# Mutations in an antibody Fv directed at a HicA family toxin

The Fv covers a loop and a nearby C-terminal helix on a HicA family toxin from a type II toxin-antitoxin system of Methanosarcinaceae. The loop presents two arginines, while the helix mixes charged and hydrophobic side chains.

Target sequence: MRYKCREIEHALKKKGFVEIRSHNHKKFYFQNRSGRFPIKTITSHSNPEYSGILLSQLIHQLHLSPEQFHDLIQCPLSKEKLEEIYVSKFSK

Starting Fv: VH: QVQLQQPGTDLVKPGASVKLSCKASGYTYKYPPFHWVKQRPGQGLEWIGNIFRGDGFVNQNEKFKNKATLTVDKSSSTAYMHLSSLTSEDSAVYYCAISHLRLEYWGQGTTLTVSS VL: DIVMTQSQKFMSTSVGDRVSVTCKASQNIDNNLAWYQQKPGQSPKALIYSASKRYSGVPDRFTGSGSGTDFTLTISDVQSEDLTEYFCEQTYKPPYTFGGGTKLEIK

Predicted complex (target, then binder):
């Protein structure tokens, strides 16, 4: 699987991640009006596309399966459903 | 069941400070923040800010940065809002609220009256 | 700050009618819009999140629609308890902001 960096960044922001710009990269945190979760990932301007190990590391940081990540990018996974996944994994 | 308990009224003099409280009971999740909302008589709702009980992180409306200070006591599940240098413009009902997924809970509000 | 405008402060309606309350955002907020009901002397009650999704326990007669900048709360088969005030809130980014409110009154 291969995804453009901008495609990933757009999907994360659309699905409830807050972007914080840093020096040569962007950090994304899952935080909204209803919660602040221990989920973050980083993208770098030097990586126009993600595949292989870099993609696997990014998916792991998001606490998603490869299938869930695909659905996040391709839109079947809604912002509301993503929040349900994270509430299930991290609320206690 | 979840309840947010706020004192019903408070009467204070201009120039004083007040610390409003919001105690959550029946709620076990640590990630939802406490929100604070101001409503003056006959006026709309104004978001003051929120505080996340897990790490104490605060998002605050810039309009209130020199007026309101938000804190939380995790051991008692109580959020606090400190209002300083009170004037008649601070007379309002102050609500606390918790949002979680498909549920939202509001306290009944504290009616603050600032009068000489 | 994102300004939320409810252009009608008051609307007249009757029990059994269909009424629509509108809300306009000063910029695109996607579907990050909530609707609240507030009865006199009570705290707000959440009705709709994400523009169109009902909170648990909210009757089907409450329907939210719209995206971007233009949003509508529609109440079908208006009941007497629905004759009260409604606020929109943008939930897109802090500071979260509310519309000025729309009060439904008996015709």
């Amino acid at each position: 699987m291969r995804y453009k960096c901008r495609e990933i960044e757009h999907a994360l922001k659309k699905k409830g991640f807050v972007e914080i710009r840093s020096h040569n990269h962007k950090k994304f945190y899952f935080q909204n009006r209803s919660g602040r979760f221990p989920i973050k990932t980083i993208t770098s301007h030097s990586n126009p596309e993600y595949s292989g190990i870099l993609l696997s590391q990014l998916i792991h940081q998001l606490h998603l399966s490869p299938e869930q990540f695909h659905d996040l990018i391709q839109c079947p996974l809604s912002k509301e459903k993503l929040e349900e996944i994270y509430v299930s994994k991290f609320s206690k | 069941q979840v309840q947010l308990q706020q004192p019903g009224t408070d009467l204070v003099k201009p120039g004083a400070s007040v610390k409003l409280s919001c105690k959550a009971s029946g709620y076990t999740y640590k990630y939802p923040p406490f929100h604070w909302v101001k409503q003056r008589p006959g006026q709309g709702l104004e978001w003051i800010g929120n505080i996340f009980r897990g790490d104490g992180f605060v998002n605050q409306n810039e309009k209130f940065k020199n007026k309101a200070t938000l804190t939380v006591d995790k051991s008692s599940s109580t959020a606090y809002m400190h209002l300083s240098s009170l004037t008649s413009e601070d007379s309002a009902v102050y609500y606390c609220a918790i949002s979680h997924l498909r549920l939202e809970y509001w306290g009944q509000g504290t009616t603050l009256t600032v009068s000489s | 700050d994102i300004v939320m405008t409810q252009s009608q402060k008051f609307m007249s309606t009757s029990v059994g009618d269909r009424v629509s309350v509108t809300c306009k955002a000063s910029q695109n907020i996607d579907n990050n819009l909530a609707w609240y009901q507030q009865k006199p002397g009570q705290s707000p009650k959440a009705l709709i999140y994400s523009a169109s999704k009902r909170y648990s326990g909210v009757p089907d007669r409450f329907t939210g629609s719209g995206s971007g900048t233009d949003f509508t709360l529609t109440i079908s088969d208006v009941q007497s308890e629905d004759l009260t005030e409604y606020f929109c809130e943008q939930t897109y980014k802090p500071p979260y902001t509310f519309g000025g409110g729309t009060k439904l009154e008996i015709k």

Binder residues are marked HC (heavy chain) or LC (light chain), and unmarked residues belong to the target. Numbering is sequential along each chain and follows no antibody scheme. All structures and outcomes here are computed, not measured.

Initially, R33 lies between the chains, forming salt bridges with HC E104 and LC E89. CDR-H2 meets R36, CDR-H1 reaches F37 and F90, and CDR-H3 and the light chain share the helix. Each candidate is built on and compared with the baseline, the best design so far.

## HC Y31W

Carrying HC Y31W, the Fv is predicted to bind about as well as the baseline. In CDR-H1, tryptophan reproduces the tyrosine's packing against R36, F37, P38, F90 and S91 and its hydrogen bond to the F90 backbone. The larger ring finds no new partner and is not kept.

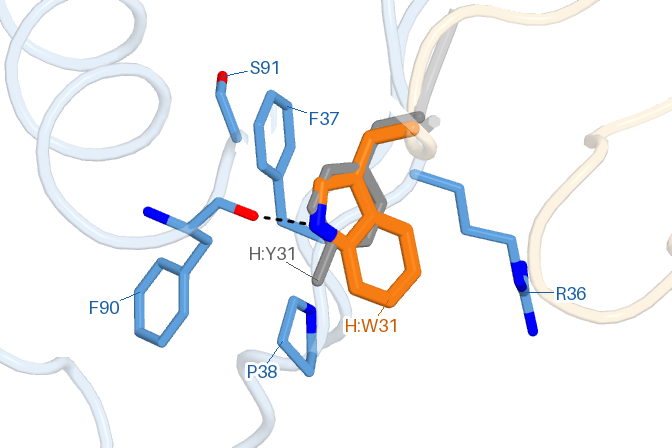
HC Y31W beside R36, F37, P38, F90 and S91, with the old side chain gray, the new one orange and target residues blue. In every panel, a dashed line is a polar contact in that particular model; the text goes by what most predictions agree on, which may be fewer bonds.

## HC E104W and LC Y96D

With HC E104W and LC Y96D, predicted binding suffers severely. Both original CDR3 residues engage R33, the glutamate by a salt bridge and the tyrosine by packing. The candidate cannot be placed reliably, perhaps because this site is disrupted, and the two effects cannot be separated.

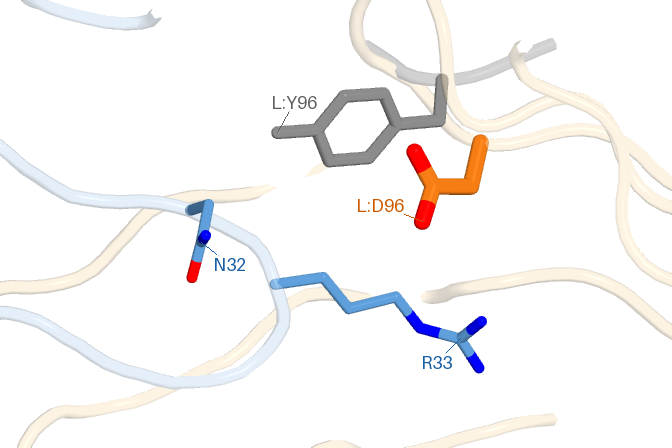
LC Y96D beside target N32 and R33.

## HC S99T

For the HC S99T variant, modelled binding strength stays about level. This CDR-H3 position retains its hydrogen bond to R33, consistent with the conserved hydroxyl, but stops packing against S34. The baseline keeps serine.

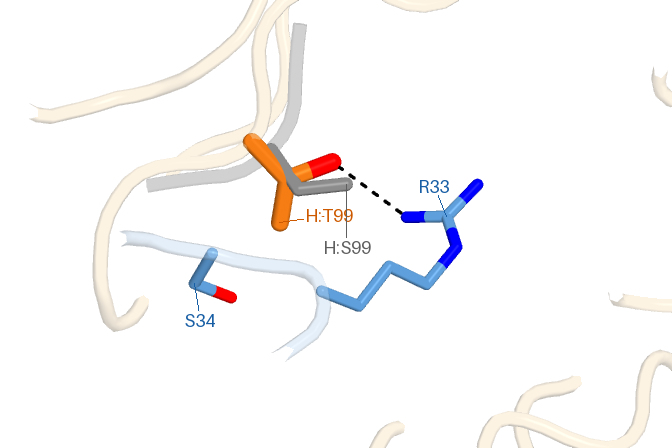
HC S99T beside target R33 and S34.

## HC Y31M

HC Y31M brings a large predicted loss in complex formation. Tyrosine lies against both loop and helix, whereas the methionine candidate has no dependable binding geometry. A flexible, unbranched side chain may support this junction poorly.

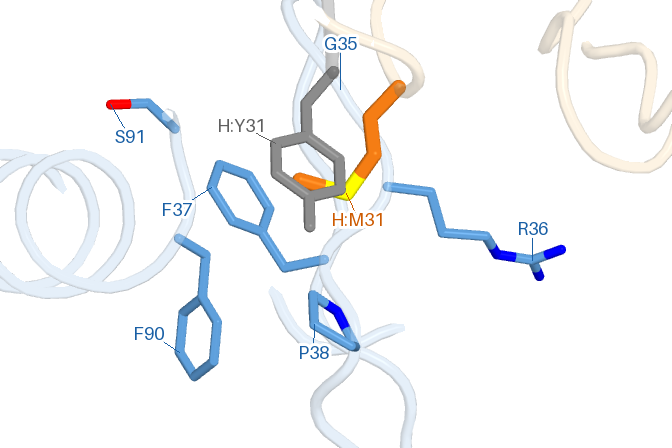
HC Y31M beside target R36, F37, P38 and F90.

## HC F57I, HC H100D and HC L101D

Carrying HC F57I, HC H100D and HC L101D, the Fv is greatly impaired in predicted binding. The original residues rest against R36, V87 and the E83/E84 pair, respectively, and the new contacts are uncertain. Aspartates near an acidic helix could be repelled, although no single mutation can be blamed.

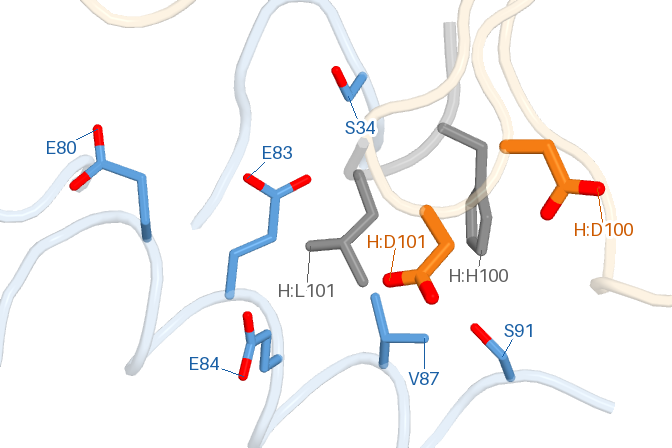
HC L101D and HC H100D laid onto the baseline pose, near target E83, E84 and V87.

## LC Y96K

With LC Y96K, computed binding suffers heavily. The tyrosine flanks R33, and no trustworthy complex emerges with lysine. Replacing a ring with a positive charge beside arginine plausibly both removes packing and adds repulsion.

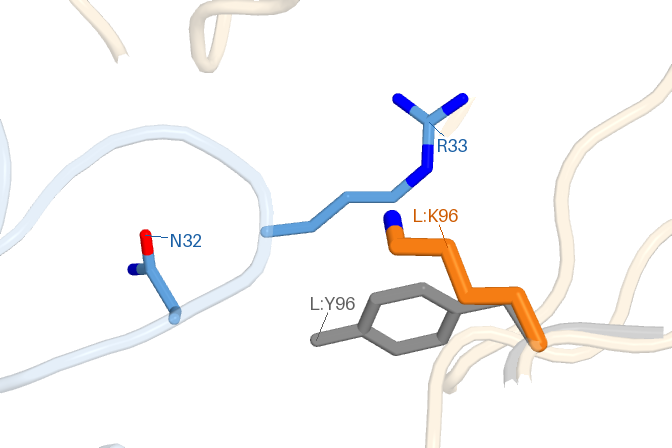
LC Y96K laid onto the baseline pose, near target N32 and R33.

## HC E104K

For the HC E104K variant, expected binding strength shrinks sharply. The mutation reverses the charge of a salt-bridge partner of R33, and the Fv's placement becomes uncertain. This suggests that the arginine needs charge compensation here.

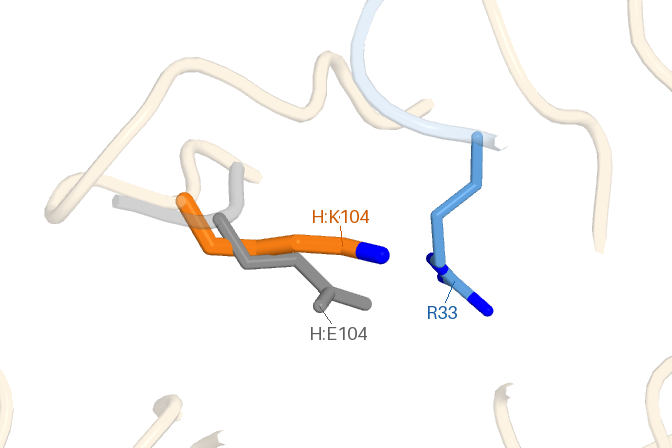
HC E104K beside target R33.

## HC P32S

HC P32S yields a predicted gain in complex formation and enters the baseline. Proline only grazes S34 and G35, serine only grazes S34, and neighboring HC P33 loses its packing against R33. These contacts do not explain the gain, though CDR-H1 may settle more easily without this proline.

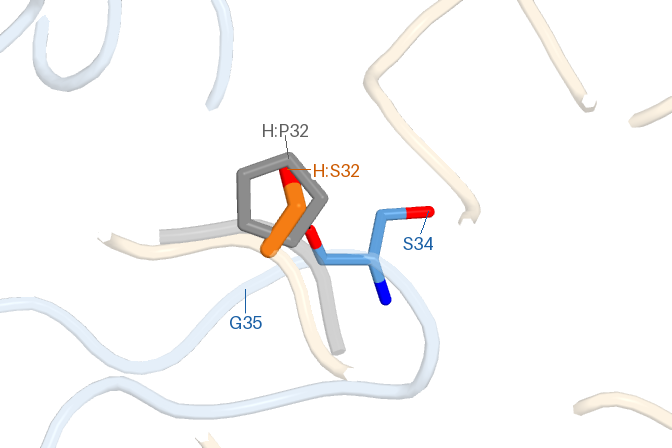
HC P32S beside target S34 and G35.

## HC P33G and LC N31D

Carrying HC P33G and LC N31D, the Fv improves in predicted binding, and both are retained. Glycine merely brushes S34, where proline packs. In CDR-L1, aspartate trades a hydrogen bond to E80 for a salt bridge with K79, while remaining near the like-charged E80. The bridge may outweigh that repulsion, but neither mutation is tested alone.

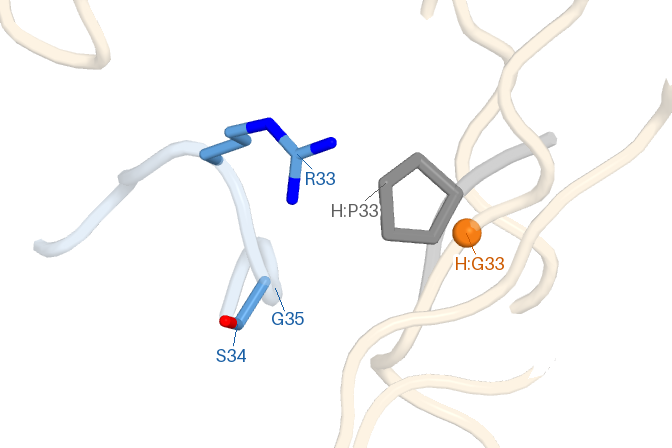
HC P33G beside target R33, S34 and G35.

## HC F52L

With HC F52L, modelled binding deteriorates greatly. The CDR-H2 phenylalanine covers Q31, G35 and R36, while leucine gives no reliable arrangement. A flat ring probably fits this stretch of loop better than a branched aliphatic group.

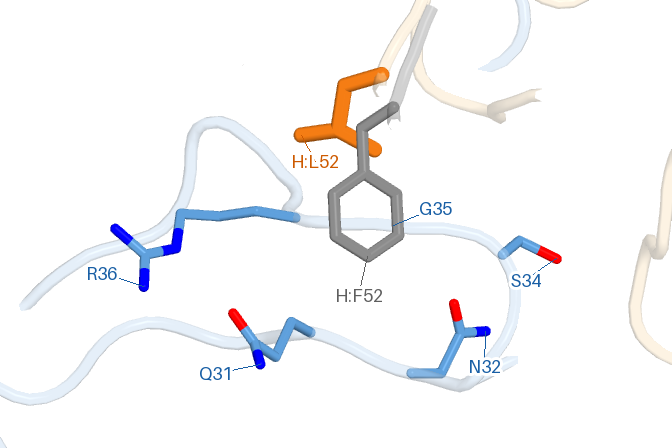
HC F52L beside target Q31, G35 and R36.

## HC N59Q

For the HC N59Q variant, predicted binding strength is essentially unchanged. The longer CDR-H2 amide turns a marginal contact with Q31 into a hydrogen bond, which may only repay the cost of displacing water. It is not carried forward.

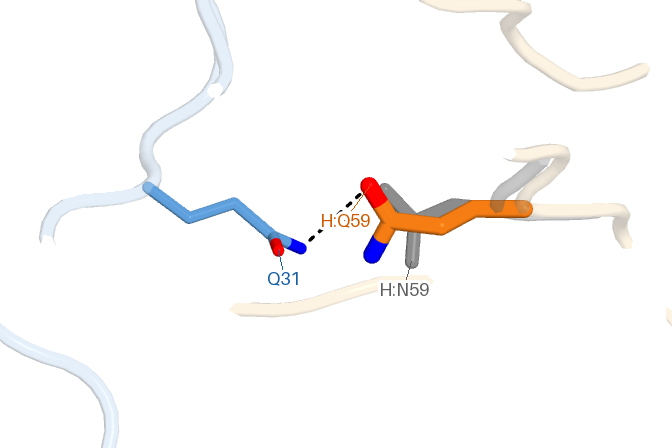
HC N59Q beside target Q31.

## HC D55E and HC L101I

HC D55E and HC L101I together cause a large computed loss in complex formation. The original aspartate pairs with R36, and the leucine lies along E83, E84 and V87. Neither replacement can be positioned with confidence. Since charge and hydrophobicity are conserved, length or branching probably matters at one or both sites.

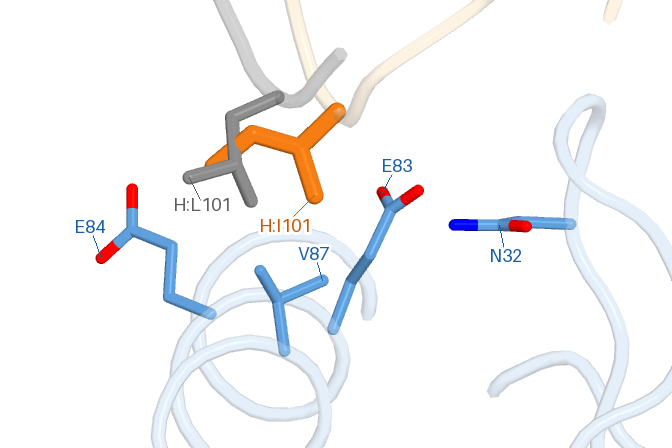
HC L101I beside target E83, E84 and V87.

## HC S99P

Carrying HC S99P, the Fv is predicted to bind better and becomes the baseline. Proline gives up serine's hydrogen bond to R33 and packs against that arginine as well as S34. Its ring may both line the site and stiffen CDR-H3.

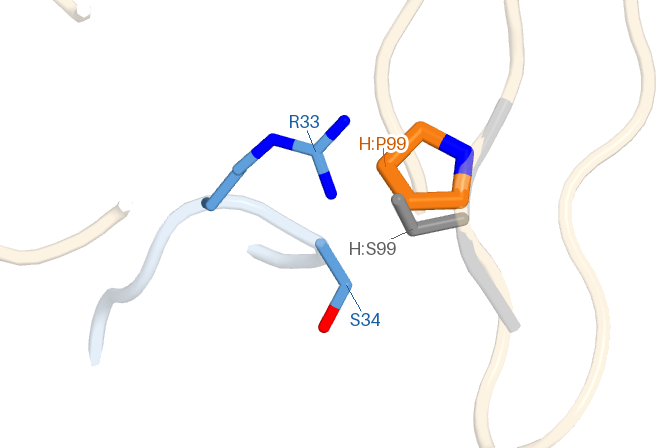
HC S99P beside target R33 and S34.

## HC Y31V

With HC Y31V, predicted binding is largely unaffected, and tyrosine stays. Valine preserves the main-chain hydrogen bond with R36 and the packing against F90. It contacts F37 instead of P38, while HC Y29 loses F37. A ring thus appears dispensable in this baseline, which differs from the one in which methionine was tried.

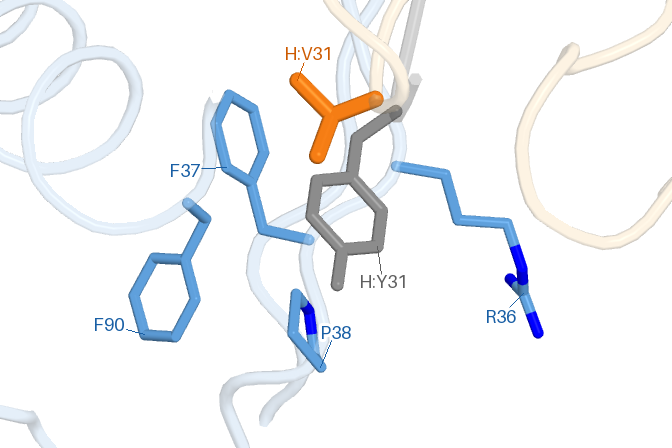
HC Y31V beside target R36, F37, P38 and F90.

## HC L101R

For the HC L101R variant, computed binding strength falls. Leucine's packing against E83, E84 and V87 gives way to glancing contacts with E80 and E83. Despite the nearby acids, arginine forms no salt bridge, suggesting that fit matters more here than opposite charge.

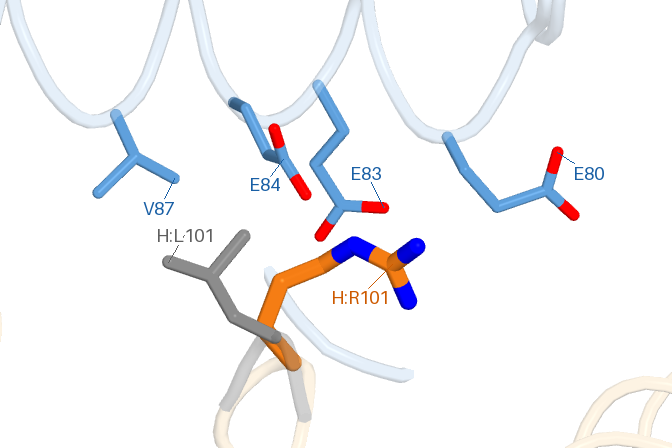
HC L101R beside target E80, E83, E84 and V87.

## LC S50N and LC Y96D

LC S50N and LC Y96D produce a predicted loss in complex formation. In CDR-L2, asparagine maintains the hydrogen bond to E80 and adds packing against K79. Aspartate loses the tyrosine's packing against R33 and hydrogen bond to its backbone, and the salt bridge from HC R102 to E84 also disappears. Uncovering R33 is a likely cause, in line with LC Y96K, but is not isolated.

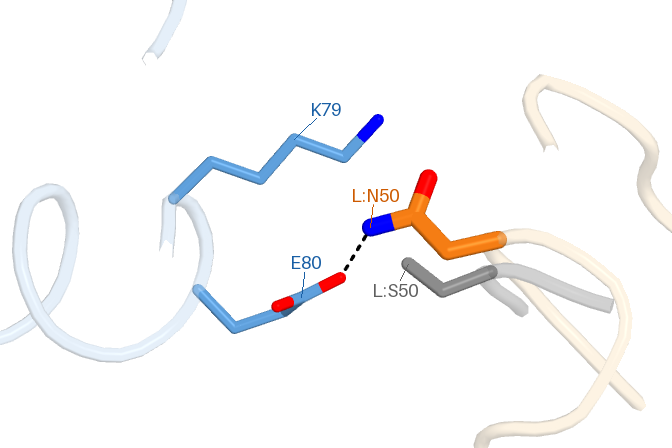
LC S50N beside target K79 and E80.

## HC F52H and HC E104Y

Carrying HC F52H and HC E104Y, the Fv is impaired in modelled binding. Histidine still covers G35 and R36 and adds a hydrogen bond to the R36 backbone. Tyrosine replaces the R33 salt bridge with a hydrogen bond and packing. Elsewhere, HC G33 gains a main-chain hydrogen bond with S34, LC Y49 meets E80, and HC P99 loses S34. The added contacts may fail to offset the missing charge, though either mutation could contribute.

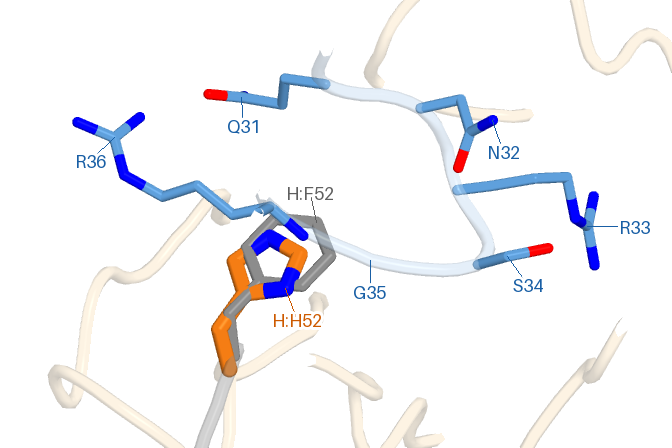
HC F52H beside target Q31, G35 and R36.

## HC Y29F, HC S32A and HC G33A

With HC Y29F, HC S32A and HC G33A, predicted binding improves, and all three are kept. HC F29 retains contact with F37, V87 and F90 but not S91. HC A32, like serine, only skims S34 and G35, whereas HC A33 turns a faint contact with S34 into a main-chain hydrogen bond. HC R102 loses its bridge to E84. A better-seated CDR-H1 could explain the gain, which belongs to the set as a whole.

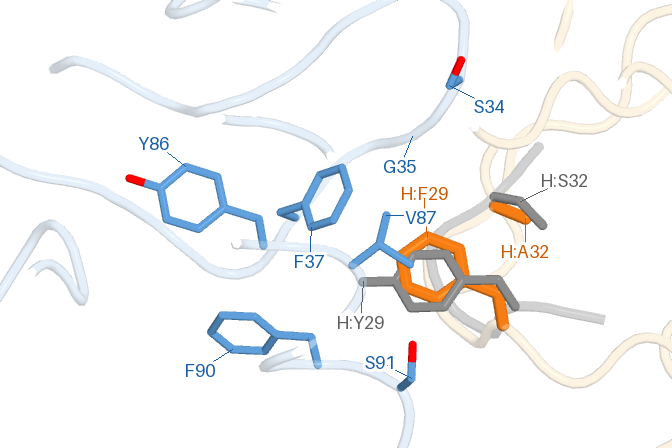
HC Y29F and HC S32A beside target S34, G35, F37, V87 and F90.

## The resulting Fv and the target's preferences

This last candidate is the best overall and is predicted to bind far better than the starting Fv, with a confidently modelled interface. Its net mutations are HC Y29F, HC P32A, HC P33A, HC S99P and LC N31D.

Final Fv: VH: QVQLQQPGTDLVKPGASVKLSCKASGYTFKYAAFHWVKQRPGQGLEWIGNIFRGDGFVNQNEKFKNKATLTVDKSSSTAYMHLSSLTSEDSAVYYCAIPHLRLEYWGQGTTLTVSS VL: DIVMTQSQKFMSTSVGDRVSVTCKASQNIDDNLAWYQQKPGQSPKALIYSASKRYSGVPDRFTGSGSGTDFTLTISDVQSEDLTEYFCEQTYKPPYTFGGGTKLEIK

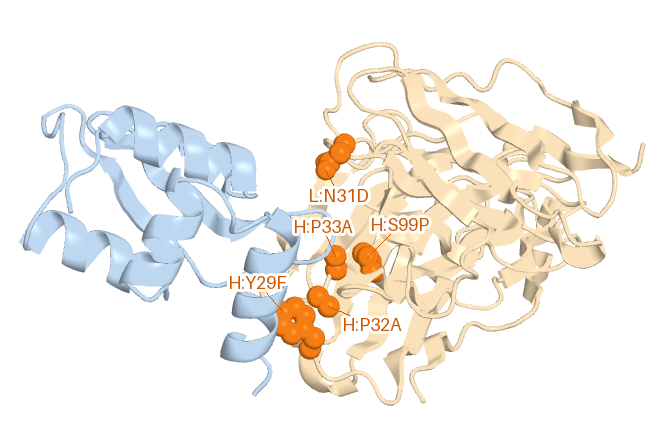
The final complex, with the target pale blue, the binder pale orange and side chains that differ from the start as orange spheres.

The predictions favor enclosing R33 with acids at HC E104 and LC E89, a hydrogen bond from LC Y36, and packing from HC H35, HC P99, LC T91 and LC Y96. Around R36, they favor keeping the rings of HC F52 and HC F57 and the short acid HC D55.

In CDR-H1, the preferred combination has small, non-proline residues at HC positions 32 and 33 and a hydrophobic HC F29 against F37, V87 and F90. HC position 31 accepts tyrosine, tryptophan or valine in the backgrounds tested. Along the helix, the models favor leucine at HC 101, with LC D31 facing K79 and LC S50 and LC K53 facing E80.

The predictions argue against positive charge beside R33, charged residues at HC 101, methionine at HC 31, and loss of the rings at HC 52 or LC 96. Neither a conservative substitution nor an extra hydrogen bond ensures better predicted binding.